Edits to a minibinder for the clathrin coat assembly protein AP19

The target is clathrin coat assembly protein AP19 from Vairimorpha, and the sequence used may be one domain of it.

Target sequence: MINKLLVFTENKETRIVRTYADTYTDDEIKEIILLEKDSNIIGDIIFKKFDDIYFCLVVKNENELYALGLINTLVETLNYKFPNLTDINFVYQFKEIYDIIDSMFVGGYVIQ

Starting minibinder: SLSSLSREELEKELEKAMKIHLKAQNEFIHWESKVQELEVKRSKEEVAGTEEGKEYARAEAEFEKTYDRVDAIMEALAQ

Here is the predicted structure of the unmutated complex.
């Protein structure tokens, strides 16, 4: 189960947030990730950096490699729809990106 | 009013409008996150009545207003 999806910039600006279950706050996640930059897994926090943007899933009872695969799938989906994905896409295509997220994750469960 | 602007004027308006919109979007995301955290524990109707729910509604309205302004300027530039 996915408890939370958080996408944020190196300067701590949130671009995507979806909270499906009680878990870490946005600020707690950002502090944990930015302190341990050389990892992709910190307990239940699974994350990956693409350019200046962190993609994070907070999971419960999920395989960590599966969660990393979900992050890759999300980024690939976004890059297909918005070639050369950058931070500006999260501003100009805010509504479209959230629609993509909500089509992939419903109530913390993956829909494909 | 946008129809009377030159391309240079529209580009300057876009730059100004984007700064305002990004601030509004950051506020909207902030309050949406607060509301989502409450909605894990409470009904949507109950949360809508909280101070967080009211701030979220205000931020959503400002986000939509600034989004529409940016979109209108970009449409004018595309012509």

Every structure here is a computed model, and each binding change is judged by how a structure prediction model rates the interface, not by a lab measurement.

What happens if Phe63, on the binder's helix 3, becomes isoleucine (F63I)?

Result: This edit is expected to reduce affinity, so the starting design stays the incumbent, the best design so far. Both Phe63 and Ile63 lie against the target's Phe94. Elsewhere on helix 3, though, Tyr67 loses its contact with the target's Lys95 and Met74 loses Tyr92, while Val70 picks up Tyr92. Those lost contacts may account for the drop.

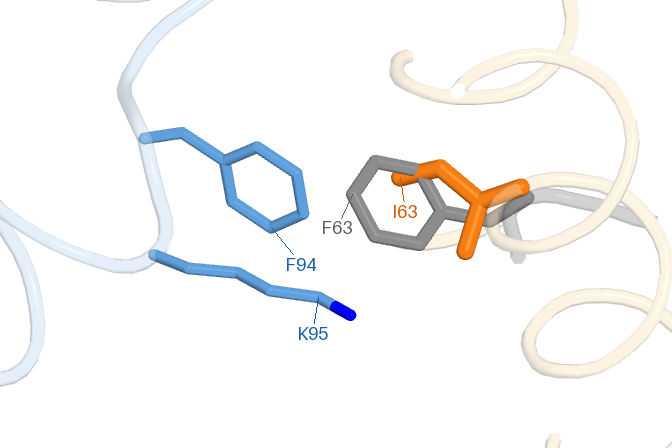
Close-up of F63I, with the old side chain in gray, the new one in orange, and the target's Phe94 and Lys95 in blue. The close-ups each come from a single predicted structure, whose polar contacts are dashed; a bond that most other predictions lack is treated as absent in the text.

Does Glu27, on helix 1, matter to binding if it is swapped for valine (E27V)?

Result: The calculation sees essentially no change, and the incumbent stays. Glu27 has no steady contact with the target, and neither does Val27. A side chain that doesn't meet the target probably has little direct say in binding, whether it is charged or nonpolar.

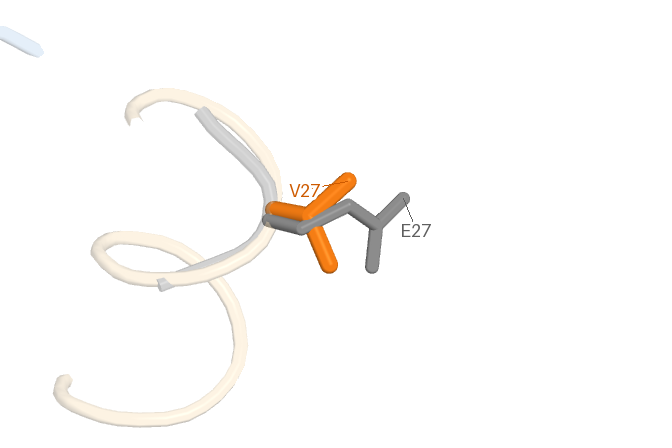
Close-up of E27V, where no target residue is close enough to be drawn.

What if Lys41, near the end of helix 1, becomes histidine while Phe63 becomes glutamine (K41H/F63Q)?

Result: The pair is favored by the calculation and becomes the new incumbent. Lys41 forms a salt bridge with the target's Asp22; His41 keeps hold of the same residue through an H-bond and close contact. Gln63 still lies against Phe94. Nearby, Glu32 gains an H-bond to Tyr98, but Gln25 loses its H-bond to the backbone of Phe90 and Ile29 loses its contacts with Arg15 and Phe94. With gains and losses mixed, the contacts don't show which edit helps.

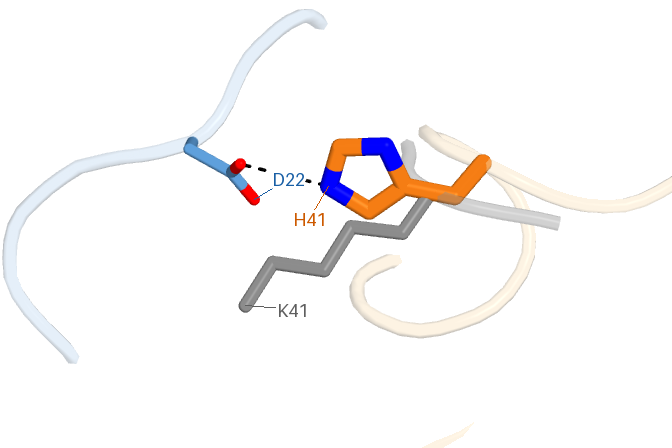
Close-up of K41H beside the target's Asp22.

Can helix 1 carry a lysine in place of Val40, with Gln63 changed to valine at the same time (V40K/Q63V)?

Result: A large predicted loss, so the incumbent is unchanged. Val40 sits against the target's Ala21, and Gln63 against Phe94; in the variant, the model can't place either new side chain with confidence. Lysine is much longer than valine and carries a charge, which may suit the spot beside small, nonpolar Ala21 poorly. The share due to Val63 can't be separated.

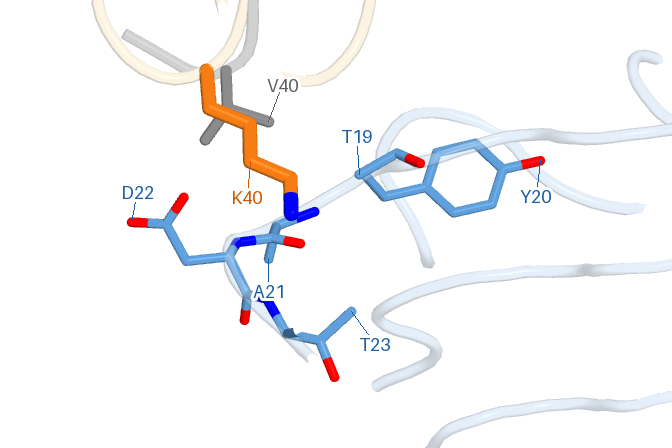
Close-up of V40K laid onto the earlier design's pose, with the target's Thr19, Tyr20, Ala21, Asp22 and Thr23.

Would two neighboring phenylalanines on helix 1, replacing His21 and Leu22, change the fit (H21F/L22F)?

Result: Predicted affinity stays about level, and the pair is not carried forward. His21 touches the target's Tyr92, and Phe21 reaches both Val91 and Tyr92. Leu22 rests on Val91, and Phe22 adds Ile88. Asp71 also gains an H-bond to Tyr92, while Met18 loses its contact with that tyrosine. The extra aromatic contact may simply be offset by what is lost.

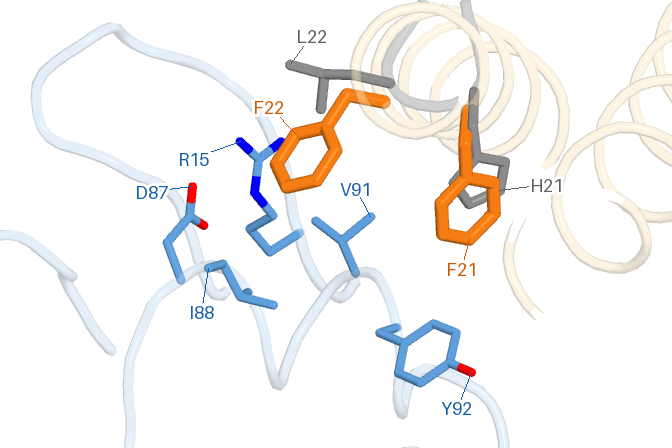
Close-up of L22F and H21F with the target's Arg15, Asp87, Ile88, Val91 and Tyr92.

How does the design respond when Asn26, in the middle of helix 1, becomes phenylalanine (N26F)?

Result: The edit is strongly disfavored by the calculation, and the incumbent stays. Asn26 makes an H-bond to the target's Arg15. Phe26 has no confidently modelled position at all. Since this edit was made alone, the predicted loss belongs to it. Phenylalanine's side chain can't form that H-bond, which probably contributes.

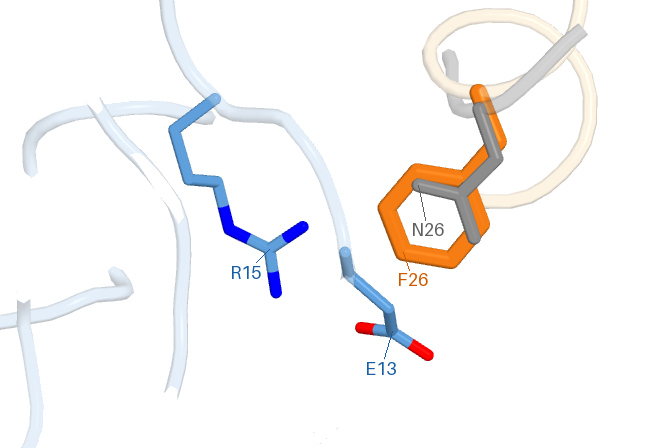
Close-up of N26F beside the target's Glu13 and Arg15.

What if two helix 1 residues change together, Met18 to glutamine and Glu32 to leucine (M18Q/E32L)?

Result: This variant is expected to enhance affinity, and it becomes the new incumbent. Met18 lies against the target's Tyr92, a contact that Gln18 only grazes. Glu32 has a salt bridge with Arg18 and an H-bond to Tyr98; Leu32 gives up both but still rests on Tyr98. A nonpolar side chain may suit that aromatic ring well enough to make up for the lost polar contacts, though the two edits were never tested apart.

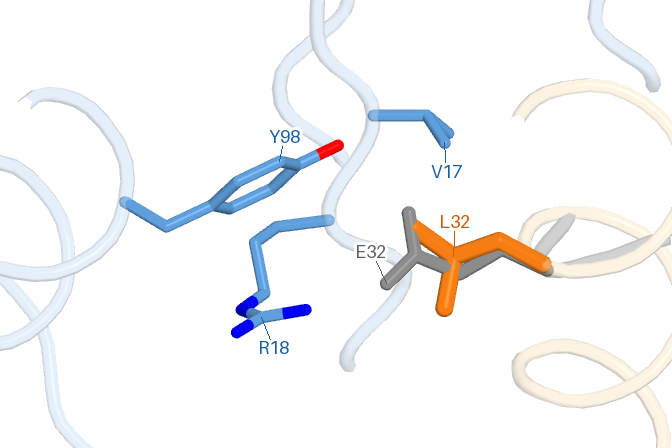
Close-up of E32L with the target's Val17, Arg18 and Tyr98.

Can Ser33 and Gln36, both on helix 1, give way to asparagine and arginine (S33N/Q36R)?

Result: A large drop in affinity is predicted, and neither edit is kept. Ser33 touches the target's Val17 and makes an H-bond to Asp26. Gln36 makes H-bonds to the backbone of Val17 and Thr19. Neither replacement can be placed with confidence. Arg36 would bring a positive charge close to the target's Arg18, a likely source of repulsion, but the pairing leaves Asn33's part unknown.

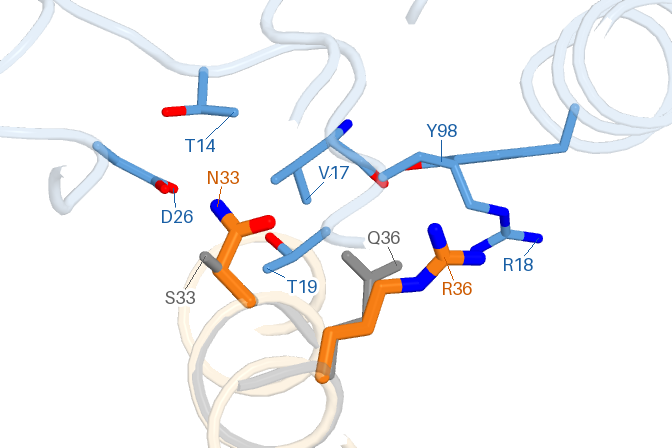
Close-up of Q36R and S33N laid onto the earlier design's pose, with the target's Thr14, Val17, Arg18, Thr19, Asp26 and Tyr98.

What does helix 1 do with alanine at Ser33 and arginine at Val40 (S33A/V40R)?

Result: The calculation disfavors this pair heavily, so the incumbent holds. Ser33's contact with Val17, its H-bond to Asp26, and Val40's contact with Ala21 all give way to side chains without a confident position. Alanine has no polar group to bond with Asp26, which may be part of the cost; how much comes from Arg40 is unclear.

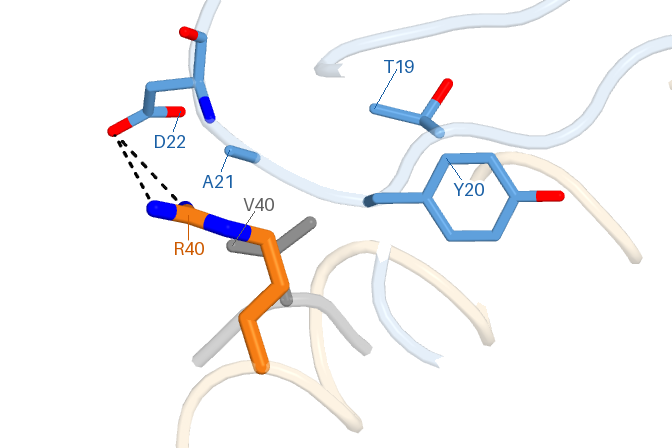
Close-up of V40R with the target's Thr19, Tyr20, Ala21 and Asp22.

Glu37 sits near the target's Asp26, which has the same charge. Does reversing it to arginine, along with changing Ile29 to leucine, help (I29L/E37R)?

Result: Affinity is expected to fall sharply, and the incumbent is retained. Arg37 makes only faint contact with Thr19, Thr23 and Thr25. Leu29 touches Arg15, where Ile29 touches Thr14, and Leu32 gains Val17. Removing two like charges might be expected to help, so the contacts don't explain a loss this large.

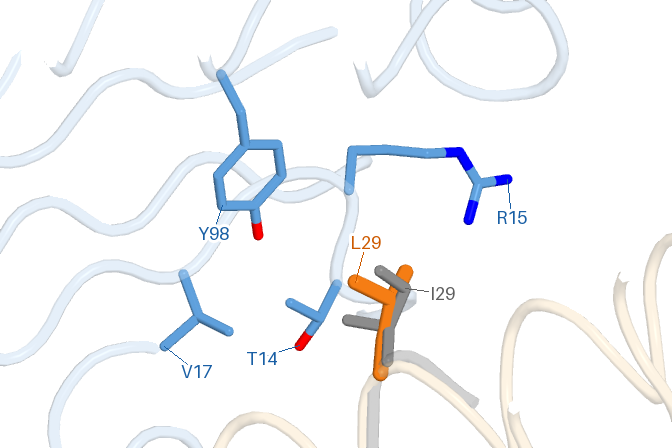
Close-up of I29L with the target's Thr14, Arg15, Val17 and Tyr98.

What if Gln18 returns to methionine and Gln63 to phenylalanine (Q18M/Q63F)?

Result: The calculation gives a predicted loss, and both glutamines stay. Met18 settles on the target's Tyr92 again, and Phe63 keeps the contact with Phe94. Gln25 even gains an H-bond to the backbone of Phe90, although His21 lets go of Tyr92. On balance the contacts look no poorer, so they don't account for the result.

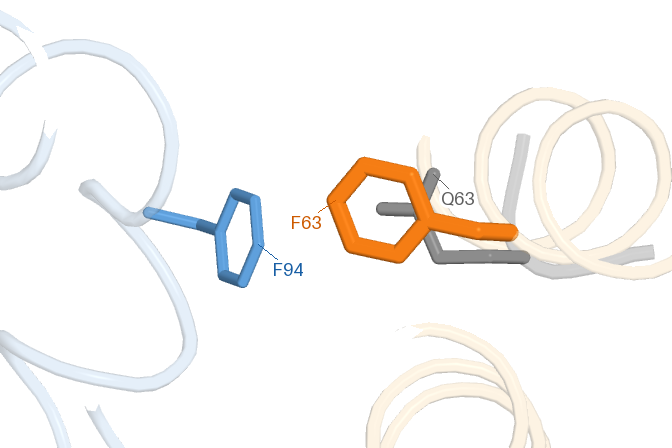
Close-up of Q63F beside the target's Phe94.

How about glycine at Leu22 and isoleucine at Gln25, both on helix 1 (L22G/Q25I)?

Result: This is another variant with a large predicted loss, and it is set aside. Leu22's contact with the target's Val91 disappears, since glycine has no side chain to offer. Ile25 still meets Phe94, as Gln25 does. Glycine also tends to loosen helices, which may add to the harm, but the two edits aren't separated.

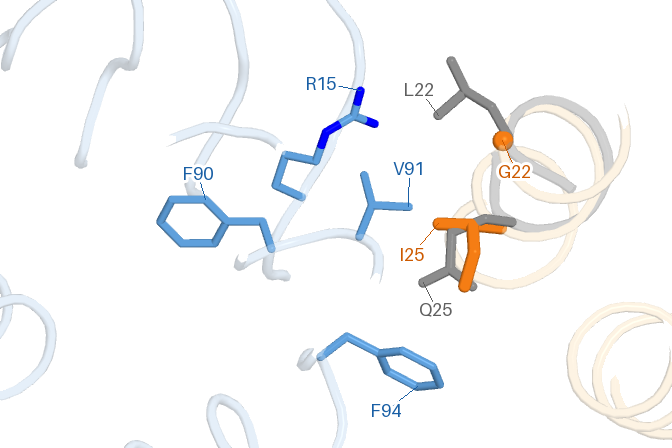
Close-up of Q25I and L22G with the target's Arg15, Phe90, Val91 and Phe94.

Do milder swaps work at two sensitive-looking places, with Gln36 shortened to asparagine and Val40 enlarged to isoleucine (Q36N/V40I)?

Result: Predicted affinity drops steeply, and the incumbent is unchanged. Asn36 keeps an H-bond to the backbone of Thr19 but loses the one to Val17. Ile40 touches Thr19, Tyr20 and Ala21, more than Val40 does, while His41 loses its close contact with Asp22. These shifts seem too small to explain the size of the drop.

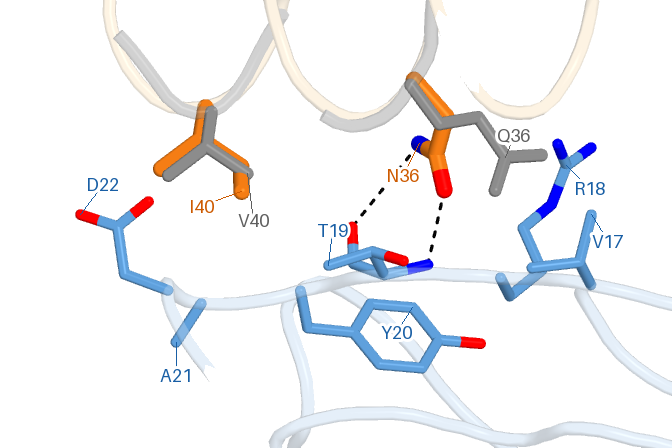
Close-up of Q36N and V40I with the target's Val17, Arg18, Thr19, Tyr20, Ala21 and Asp22.

Can two polar residues on helix 1, Asn26 and Ser33, be made nonpolar together (N26I/S33A)?

Result: The pair is strongly disfavored, and the polar residues remain. Asn26's H-bond to the target's Arg15 and Ser33's to Asp26 are both gone, and neither new side chain has a confident position. Isoleucine and alanine can't form side-chain H-bonds, so the charged target residues probably lose their partners.

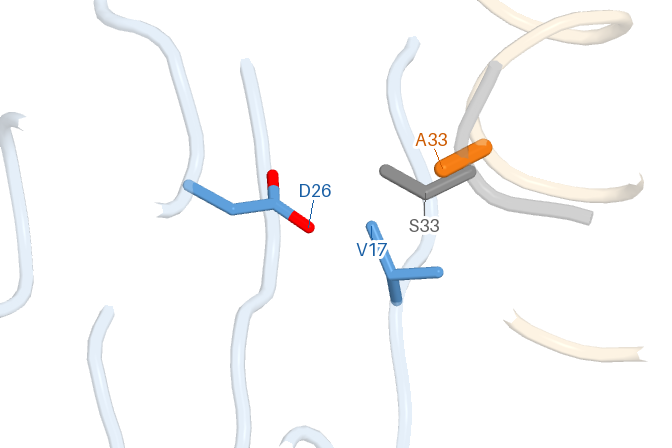
Close-up of S33A with the target's Val17 and Asp26.

What if Gln18 becomes isoleucine while Leu22 becomes aspartate (Q18I/L22D)?

Result: The predicted affinity hardly moves, and the incumbent stays. Ile18 only grazes the target's Tyr92, just as Gln18 does. Asp22 keeps no more than a weak contact with Val91, but Gln25 now touches that valine, which may cover for the lost leucine.

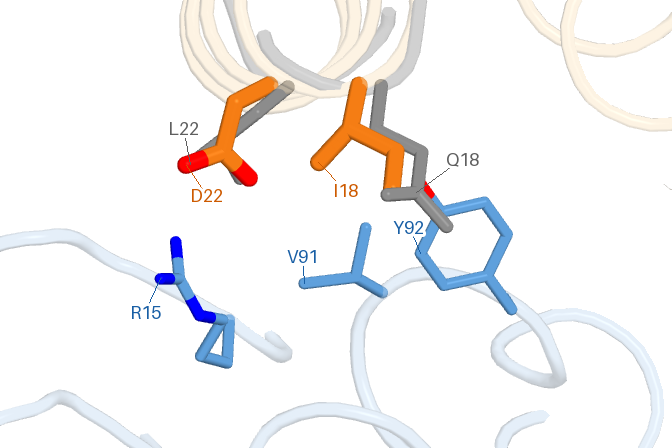
Close-up of L22D and Q18I with the target's Arg15, Val91 and Tyr92.

Does an aromatic residue suit position 25 on helix 1 (Q25F)?

Result: Yes, a predicted gain, and Phe25 is carried into the new incumbent. Gln25 rests on the target's Phe94; Phe25 covers both Phe94 and Val91, and Leu32 picks up Val17. The edit stands alone, so the gain is its own. A large nonpolar ring probably suits this nonpolar patch better than a polar amide.

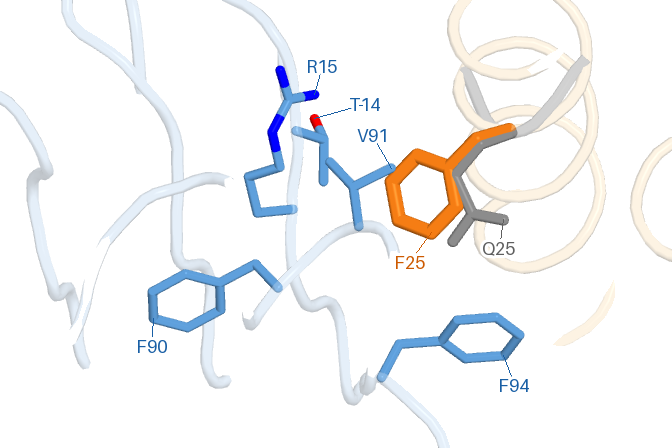
Close-up of Q25F with the target's Thr14, Arg15, Phe90, Val91 and Phe94.

Can Ile29 shrink to valine while Gln36 becomes methionine (I29V/Q36M)?

Result: The calculation calls it roughly even, so the incumbent is kept. Val29 holds the same contact with the target's Thr14. Met36 loses the H-bonds to the backbone of Val17, Arg18 and Thr19, yet still lies against Arg18 and Thr19. Methionine's long, flexible side chain may make up in contact what it lacks in polarity.

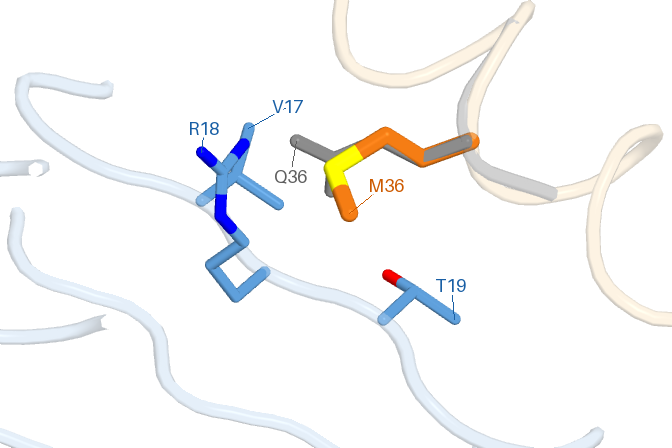
Close-up of Q36M with the target's Val17, Arg18 and Thr19.

The best design overall is therefore the start plus M18Q/Q25F/E32L/K41H/F63Q, with a large predicted gain over the starting minibinder.

Final sequence: SLSSLSREELEKELEKAQKIHLKAFNEFIHWLSKVQELEVHRSKEEVAGTEEGKEYARAEAEQEKTYDRVDAIMEALAQ

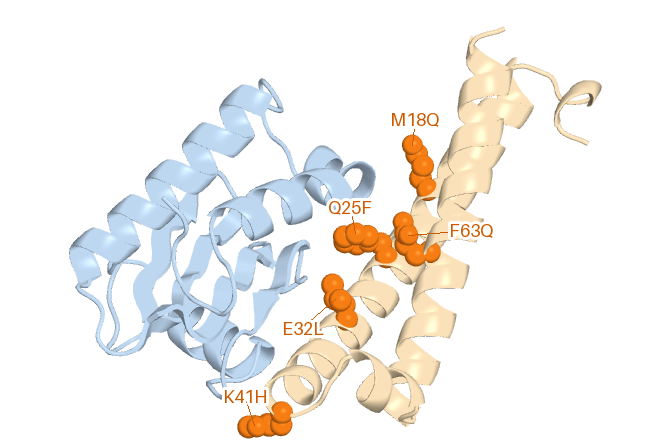
The whole final complex, with the target in pale blue, the binder in pale orange, and the side chains that differ from the start as orange spheres.

What the predictions favor for this target is a helix 1 that mixes nonpolar contact with a few well-placed polar ones. Around the target's Val91 and Phe94, position 25 does best with phenylalanine, the clearest single gain. Leu22 beside it is more forgiving: phenylalanine or aspartate is tolerated in pairs, while glycine appears only in a variant with a large loss. Leucine at 32, against Val17 and Tyr98, arrived in a favored pair.

The polar positions call for more care. Asn26, bonded to Arg15, should stay, as phenylalanine alone is costly there. Ser33, bonded to Asp26, is best kept too, though its replacements were only tested alongside other edits. Gln36 tolerates methionine, so its H-bonds aren't strictly required, but arginine and asparagine both sit in variants with large losses. His41 holds Asp22 and came in with a favored pair.

Val40, against Ala21, looks like a place for a compact nonpolar side chain: lysine, arginine and isoleucine all appear in heavily disfavored pairs. On helix 3, glutamine at 63 is the safest choice, while isoleucine alone is worse than the original phenylalanine. Flipping Glu37 to arginine is also best avoided, even though its charge matches nearby Asp26, with the caution that Ile29 changed at the same time. Position 27, which has no steady contact with the target, offers little to gain or lose.